Designing a minibinder against a molluscan LYR motif-containing protein 2

The surface covered by this binder was a helical face of LYR motif-containing protein 2 from Mollusca. One end was largely hydrophobic, made of leucine, phenylalanine, methionine and alanine, while the other was crowded with lysines and arginines. The binder was a 69-residue miniprotein.

Target sequence: MSRRLPKNVMTLERFMLRAEVLKLYKQMLRLVRKIPDQNQRQQLQNFIRQDFELNKSIEDEQAIRMNLMRGKNSMKELERTVNLAQ

Starting binder: SFIEALKSLLEKAIEYRKSGGANSKEIREAIDMIISLARAILESDDGDEDDEEMVADLIEFFAAFVDDD

Predicted structure:
């Protein structure tokens, strides 16, 4: 039985994963702002926000890592989309 | 406000990192993440409740890292 919340081992690993997810989310939203077409921009913003909301409650560490990898791949695709829209 | 607290945290984390206070690779990586995420939140135009919750966590974790010194 833990006498304290698991903040030094399990909390640190979970903290780092949650921080990476939120950071990726913020980076994607910042990148979307560069898209000139308002409709495409709003659709992507909504998708990114919805995806973040669906995934932020996931507590399983391996599932979080898999979602983070998918998010990084999505970020690369978004970068290509933004570069082509310039 | 949490933005002012976040700005204060960012300044302290940068100074702590420069001072060589983080003794382990794991702590140095955590401090670098705190700095990186704080900047991402400050550059964001759309703060929300998730940001406030994360900022509180950043402050708590930074204090714990520094207090071990």
């Amino acid at each position: 039985m833990s006498r304290r919340l698991p903040k030094n081992v399990m909390t640190l690993e979970r903290f780092m994963l949650r921080a990476e997810v939120l950071k990726l989310y913020k980076q994607m939203l910042r990148l979307v702002r560069k898209i000139p077409d308002q409709n495409q921009r709003q659709q992507l913003q909504n998708f990114i926000r919805q995806d973040f909301e669906l995934n932020k409650s996931i507590e399983d560490e391996q599932a979080i890592r898999m979602n983070l990898m998918r998010g990084k791949n999505s970020m690369k695709e978004l970068e290509r989309t933004v570069n082509l829209a310039q | 406000s949490f933005i002012e607290a976040l700005k204060s945290l960012l300044e302290k984390a940068i100074e702590y990192r420069k001072s060589g206070g983080a003794n382990s690779k794991e702590i140095r990586e955590a401090i670098d993440m705190i700095i990186s995420l704080a900047r991402a939140i400050l550059e964001s135009d759309d703060g929300d409740e998730d940001d406030e919750e994360m900022v509180a966590d950043l402050i708590e974790f930074f204090a714990a890292f520094v207090d071990d010194d």

Initially, the binder's second helix laid M33, I34 and L37 against the target's F15, M16, A19, E20, L22 and K23. Its third helix added M54, L58, F61 and F65, reaching as far as the target's L12. Acidic residues in and around the connecting loop paired with the target's K26, R30, R33, R49 and K56.

Every structure and binding effect here was predicted by computer, not measured. Each mutant was built from and compared with the working design, the best one up to that point.

The first mutant combined E43A, L58Y and F61Y, and the modelled interaction became much weaker. Binder E43 had formed a salt bridge with the target's R30, while L58 and F61 had rested on its F15, with F61 also reaching T11 and L12. The mutant could not be placed reliably. Losing a charge pair or crowding a hydrophobic patch with tyrosines could each have been responsible.

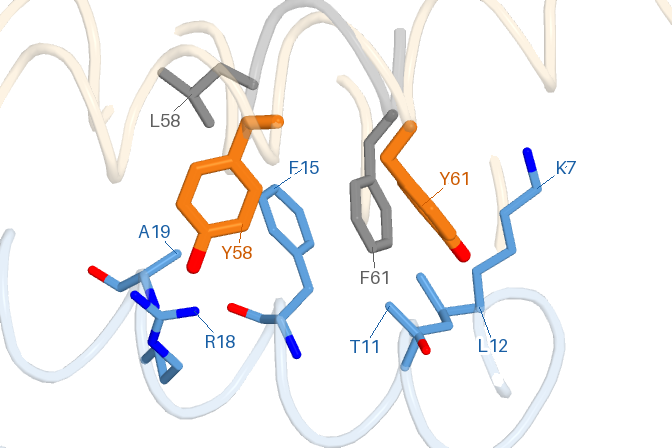
F61Y and L58Y overlaid on the earlier pose near target L12 and F15, with old side chains gray, new ones orange and target residues blue. These views use one predicted model apiece and draw its polar contacts as dashes; some don't hold up in repeat predictions, and the text doesn't count them.

A30V, I34A and D45E together left predicted binding about the same, and were not kept. In the second helix, alanine 34 gave up the contact with the target's F15, while valine 30 settled against F15 and L12, perhaps compensating. In the loop, glutamate 45 barely reached the target's R33, and salt bridges to R49 and K56 also disappeared, suggesting some slack among the charge pairs.

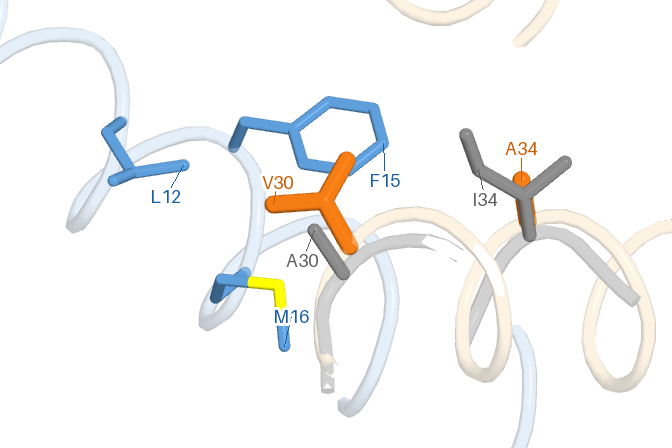
A30V and I34A beside the target's L12, F15 and M16.

With D46T, D51E and F61Y, the mutant was expected to be a far weaker binder. Threonine 46 traded a salt bridge with the target's R49 for a hydrogen bond to K26, and glutamate 51 preserved the existing bridge to K26. Tyrosine 61 stayed on the target's F15 but lost T11 and L12, and binder D45 no longer packed against R33. Two mutants now cast suspicion on tyrosine at 61, though neither isolated it.

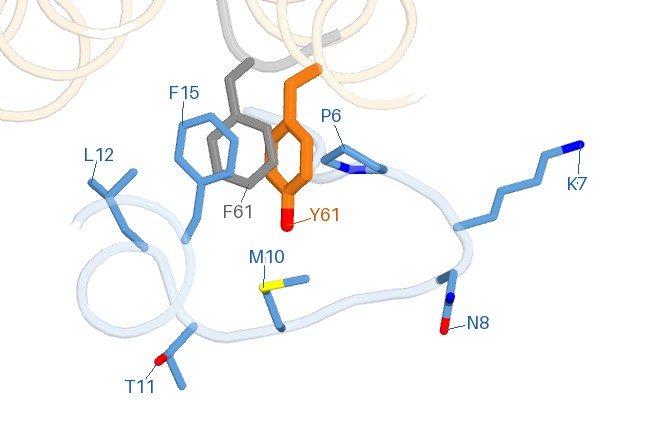
F61Y with the target's T11, L12, F15 and neighboring residues.

The pair E29L and D57N was computed to be roughly neutral, so the working design stood. Binder position 29 only grazed the target's M16 with either side chain. Asparagine 57, in the third helix, gave up the salt bridge with the target's R18. That bridge seemed dispensable, as exposed charge pairs competing with water often are.

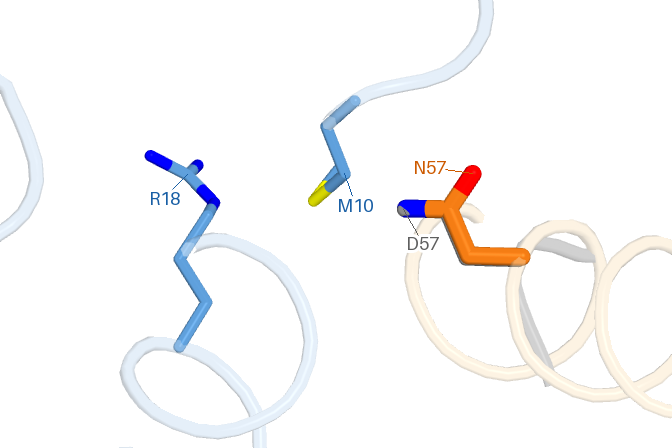
D57N near the target's M10 and R18.

M33A with E43I was computed to be strongly unfavorable. Binder M33 had spread across the target's M16, A19 and E20, whereas alanine hardly reached M16. Isoleucine 43 lay against the target's R30 but could not pair with its charge. Binder D45 also lost R33, and M54 lost R18. Stripping away both nonpolar cover and charge pairing probably explained the drop.

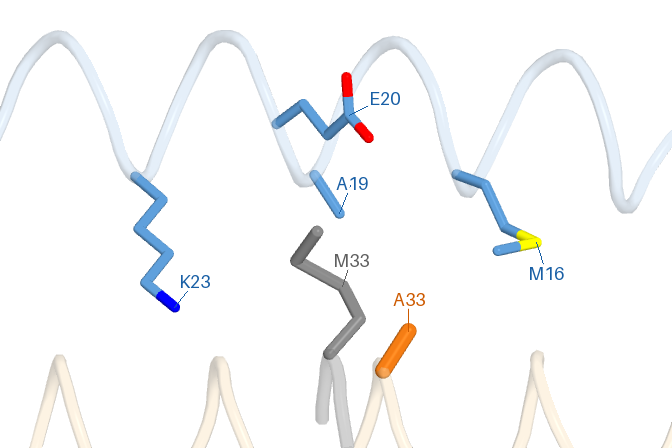
M33A facing the target's M16, A19, E20 and K23.

Next came M33F and F61A, which sharply weakened the modelled interaction and left no dependable bound structure. A rigid ring replaced the flexible methionine over the target's M16 and A19, and a methyl group replaced the ring over L12 and F15. The former may have fitted poorly, or the latter may have left a gap.

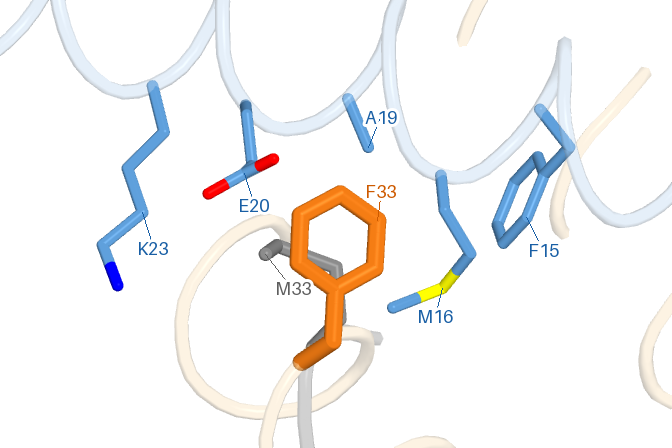
M33F superimposed on the earlier pose, near the target's M16, A19 and E20.

The mutant carrying F61D and V66I was expected to bind much more weakly. No trustworthy pose emerged. Since binder V66 had made no lasting contact with the target, aspartate 61 was the likelier cause: placing a carboxylate against the target's L12 and F15 would cost it water without offering it a partner.

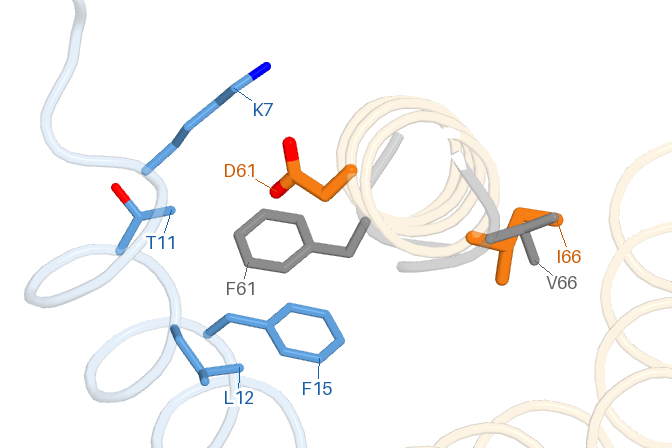
F61D and V66I set onto the earlier pose, with the target's K7, T11, L12 and F15.

For E43H, D46E and F61H, the computed effect was heavily unfavorable, and the binding mode was uncertain. Histidine 43 removed the negative charge facing the target's R30, and histidine 61 brought a polar ring to the patch around F15. Glutamate 46 retained the charge that had paired with the target's R49, making it the mildest change chemically.

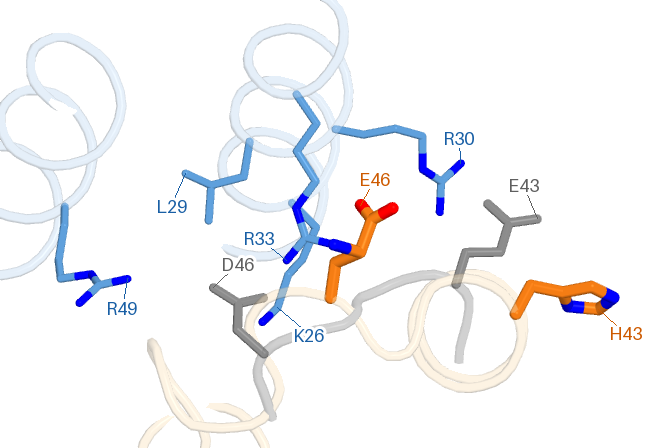
D46E and E43H among the target's K26, R30, R33 and R49.

F61V and D69Q made the modelled interaction stronger, and this mutant became the working design. Valine 61 held on to the target's F15 and exchanged T11 and L12 for L5, while binder E26 moved against L12. Position 69, at the binder's tip, had no stable contact before or after. Valine was thus the more plausible contributor, perhaps because it stayed hydrophobic while needing less room than a ring.

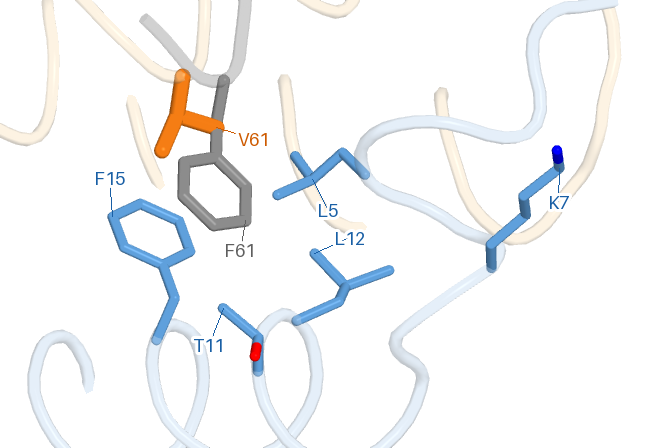
F61V beside the target's L5, L12 and F15.

A mutant with D45N, D46N and D67E was expected to be a weaker binder. Asparagine 45 lost both the packing and the salt bridge with the target's R33. Binder D46 had by now only brushed the target, and asparagine there gained a hydrogen bond to K26. Position 67 stayed clear of the interface. Removing two negative charges beside such a basic surface probably outweighed the new bond.

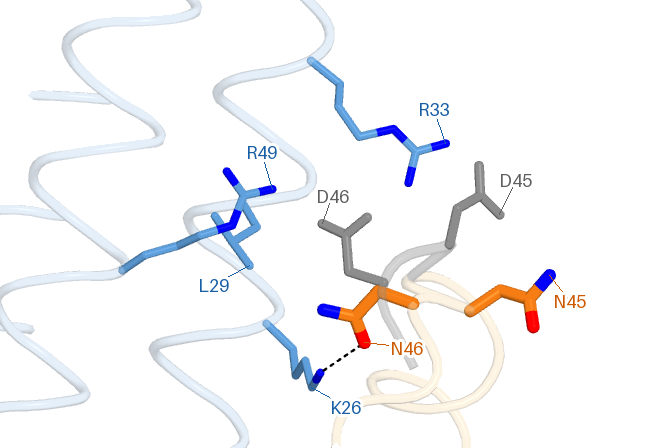
D46N and D45N near the target's K26, L29, R33 and R49.

Combining D45E, V61Y and Q69K greatly weakened the modelled interaction. Glutamate 45 kept the bridge to the target's R33 but lost its packing, and lysine 69 made no lasting contact. Tyrosine 61 retained the target's L5 and F15 and even added a hydrogen bond to the backbone of M10, so the contacts did not explain the size of the loss. D45E had appeared in a neutral mutant, which again pointed tentatively to tyrosine.

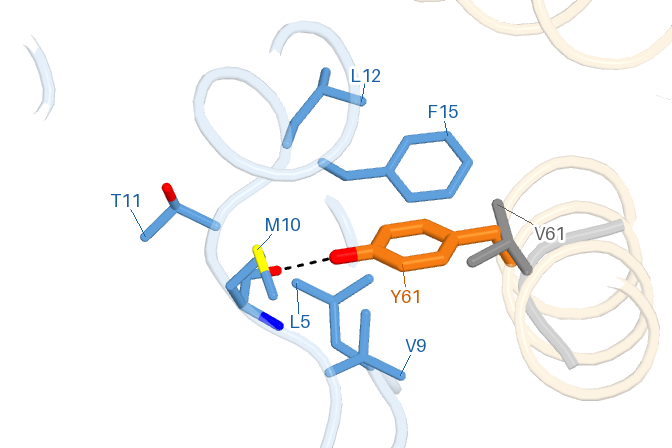
V61Y with the target's L5, M10, L12 and F15.

L37N, D48N and M54G proved very unfavorable in the computation, which found no convincing complex. Binder L37 had covered the target's A19, L22 and K23, and M54 had covered R18 and L22; D48 had no regular partner. A polar amide and a glycine likely emptied this central hydrophobic contact, and glycine may also have destabilized the third helix.

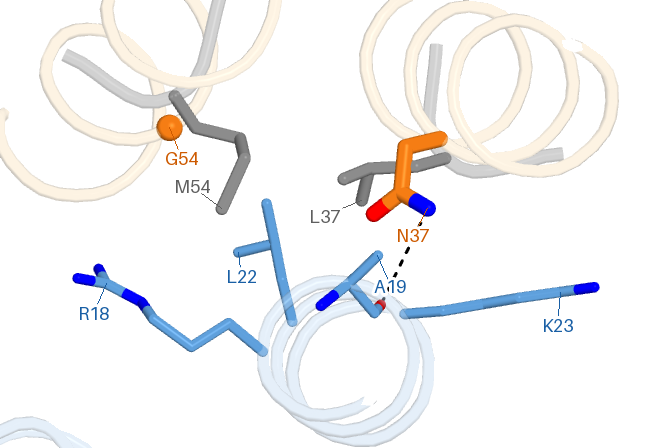
L37N and M54G opposite the target's R18, A19, L22 and K23.

With L37V, D46E and A64S came a design expected to be a stronger binder, and all three edits were carried forward. Valine 37 kept the target's A19 and K23 but released L22, which binder I41 picked up, while M54 gained A19. The longer glutamate 46 formed a salt bridge with the target's R49, and serine 64 newly touched P6. Repacking, charge pairing or the added edge contact might each have helped.

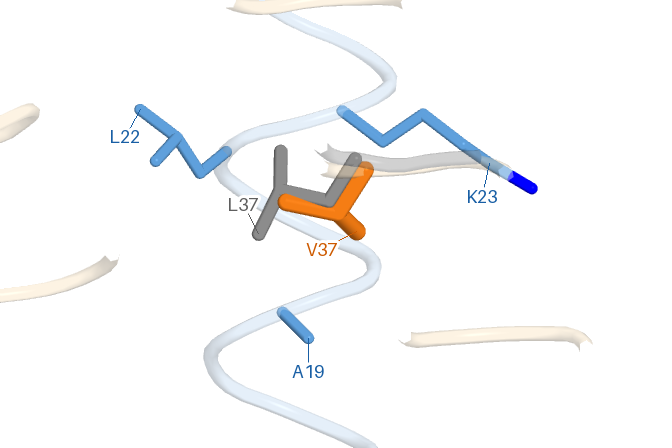
L37V against the target's A19, L22 and K23.

I34W plus D51Y was expected to make a far weaker binder, and its position on the target was unresolved. Binder I34 had sat against the target's F15, and D51 had paired with K26. Two large aromatic groups may simply not have fitted, and tyrosine also removed the charge facing the lysine.

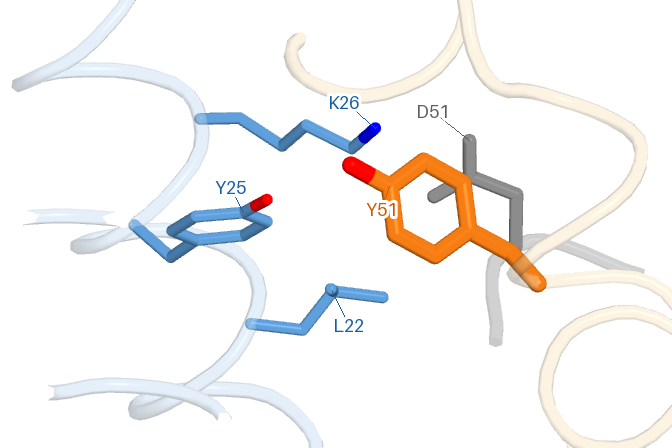
D51Y placed on the earlier pose, near the target's L22, Y25 and K26.

The modelled interaction hardly changed with E26N and E29D, and neither was retained. Asparagine 26 loosened the binder's contact with the target's L12, and position 29 still only skimmed M16. Both second-helix positions appeared to be tolerant parts of the rim.

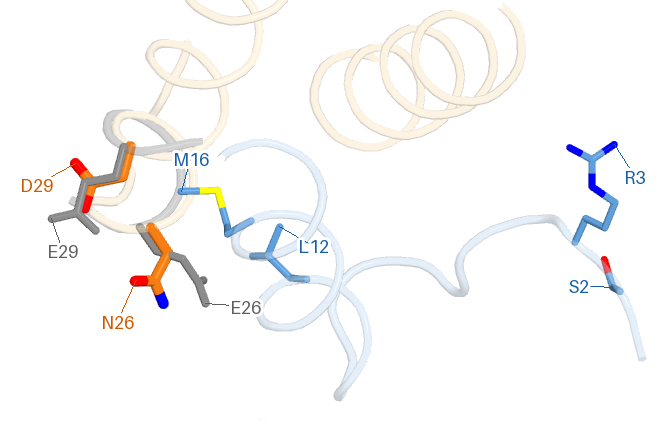
E26N and E29D near the target's S2, R3, L12 and M16.

A40L and E46Y were computed to be unfavorable. Leucine 40 extended alanine's contact with the target's K26 to K23, Q27 and R30, but tyrosine 46 lost the bridge to R49. Elsewhere, binder V37 lost K23, S44 lost K26 and V61 lost L5. The leucine may have propped the surfaces apart, although the missing charge could also account for the result.

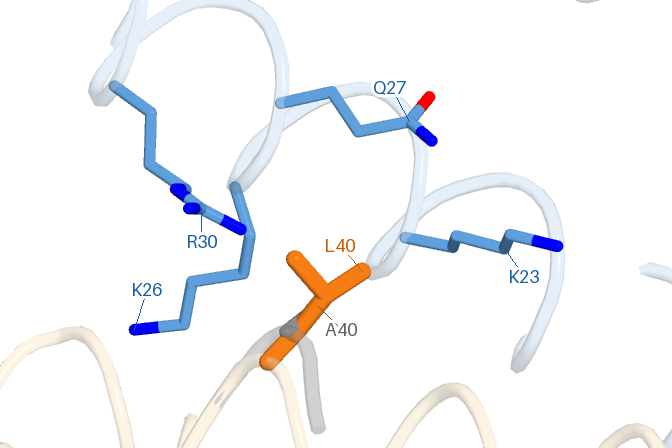
A40L among the target's K23, K26, Q27 and R30.

M33I, G47I and L58A strengthened the modelled interaction, giving a new working design. Isoleucine 33 stayed on the target's M16 and E20 while leaving A19, alanine 58 still met F15, and isoleucine 47 in the loop had no consistent contact. Binder V61 lost L5, but A30 gained M16, V37 gained L22 and M54 gained F15. More compact side chains may have let the helices settle closer, though no edit was tested alone.

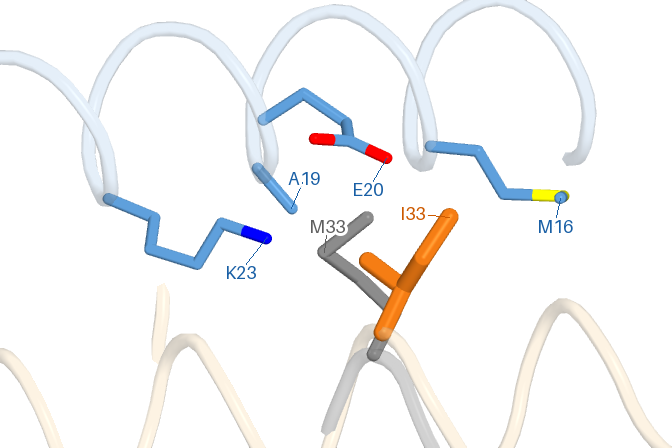
M33I beside the target's M16, A19, E20 and K23.

That mutant was the best overall, with a confidently modelled interface, and was expected to be a much stronger binder than the start. It carried M33I, L37V, D46E, G47I, L58A, F61V, A64S and D69Q.

Final binder: SFIEALKSLLEKAIEYRKSGGANSKEIREAIDIIISVARAILESDEIDEDDEEMVADAIEVFASFVDDQ

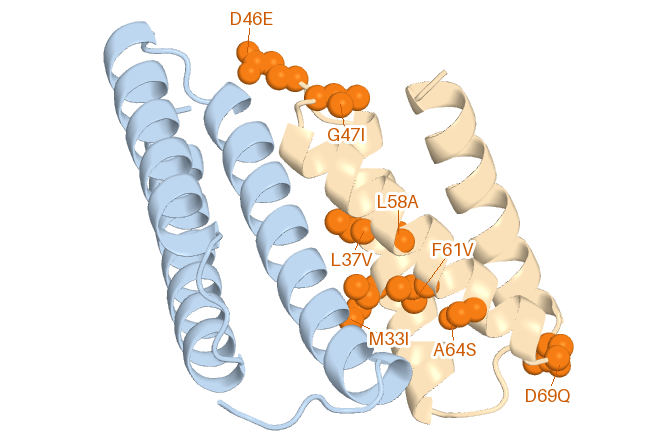
The final complex, with the target pale blue, the binder pale orange and side chains that differ from the start as orange spheres.

For this target, the predictions favored a compact hydrophobic face over L12, F15, M16, A19 and L22. Binder I33, V37, A58 and V61 supplied modest nonpolar side chains, supported by I34, I41, M54 and F65. Valine did best at 61, where every mutant with tyrosine, histidine, aspartate or alanine fared much worse. Mutants with alanine or phenylalanine at 33, asparagine at 37 or glycine at 54 also did poorly, as did those adding bulk at 34, 40 or 58, always alongside other edits.

At the basic end, the predictions favored acidic side chains: binder E43 facing the target's R30, D45 facing R33 and D51 facing K26. Glutamate also appeared to suit position 46, although in the final model it bonded to K26 through a backbone hydrogen bond and no longer bridged to R49. Binder positions 26, 29 and 57 were more forgiving. The computed results argued against neutralizing the acidic loop, and against putting polar groups or extra bulk into the hydrophobic center.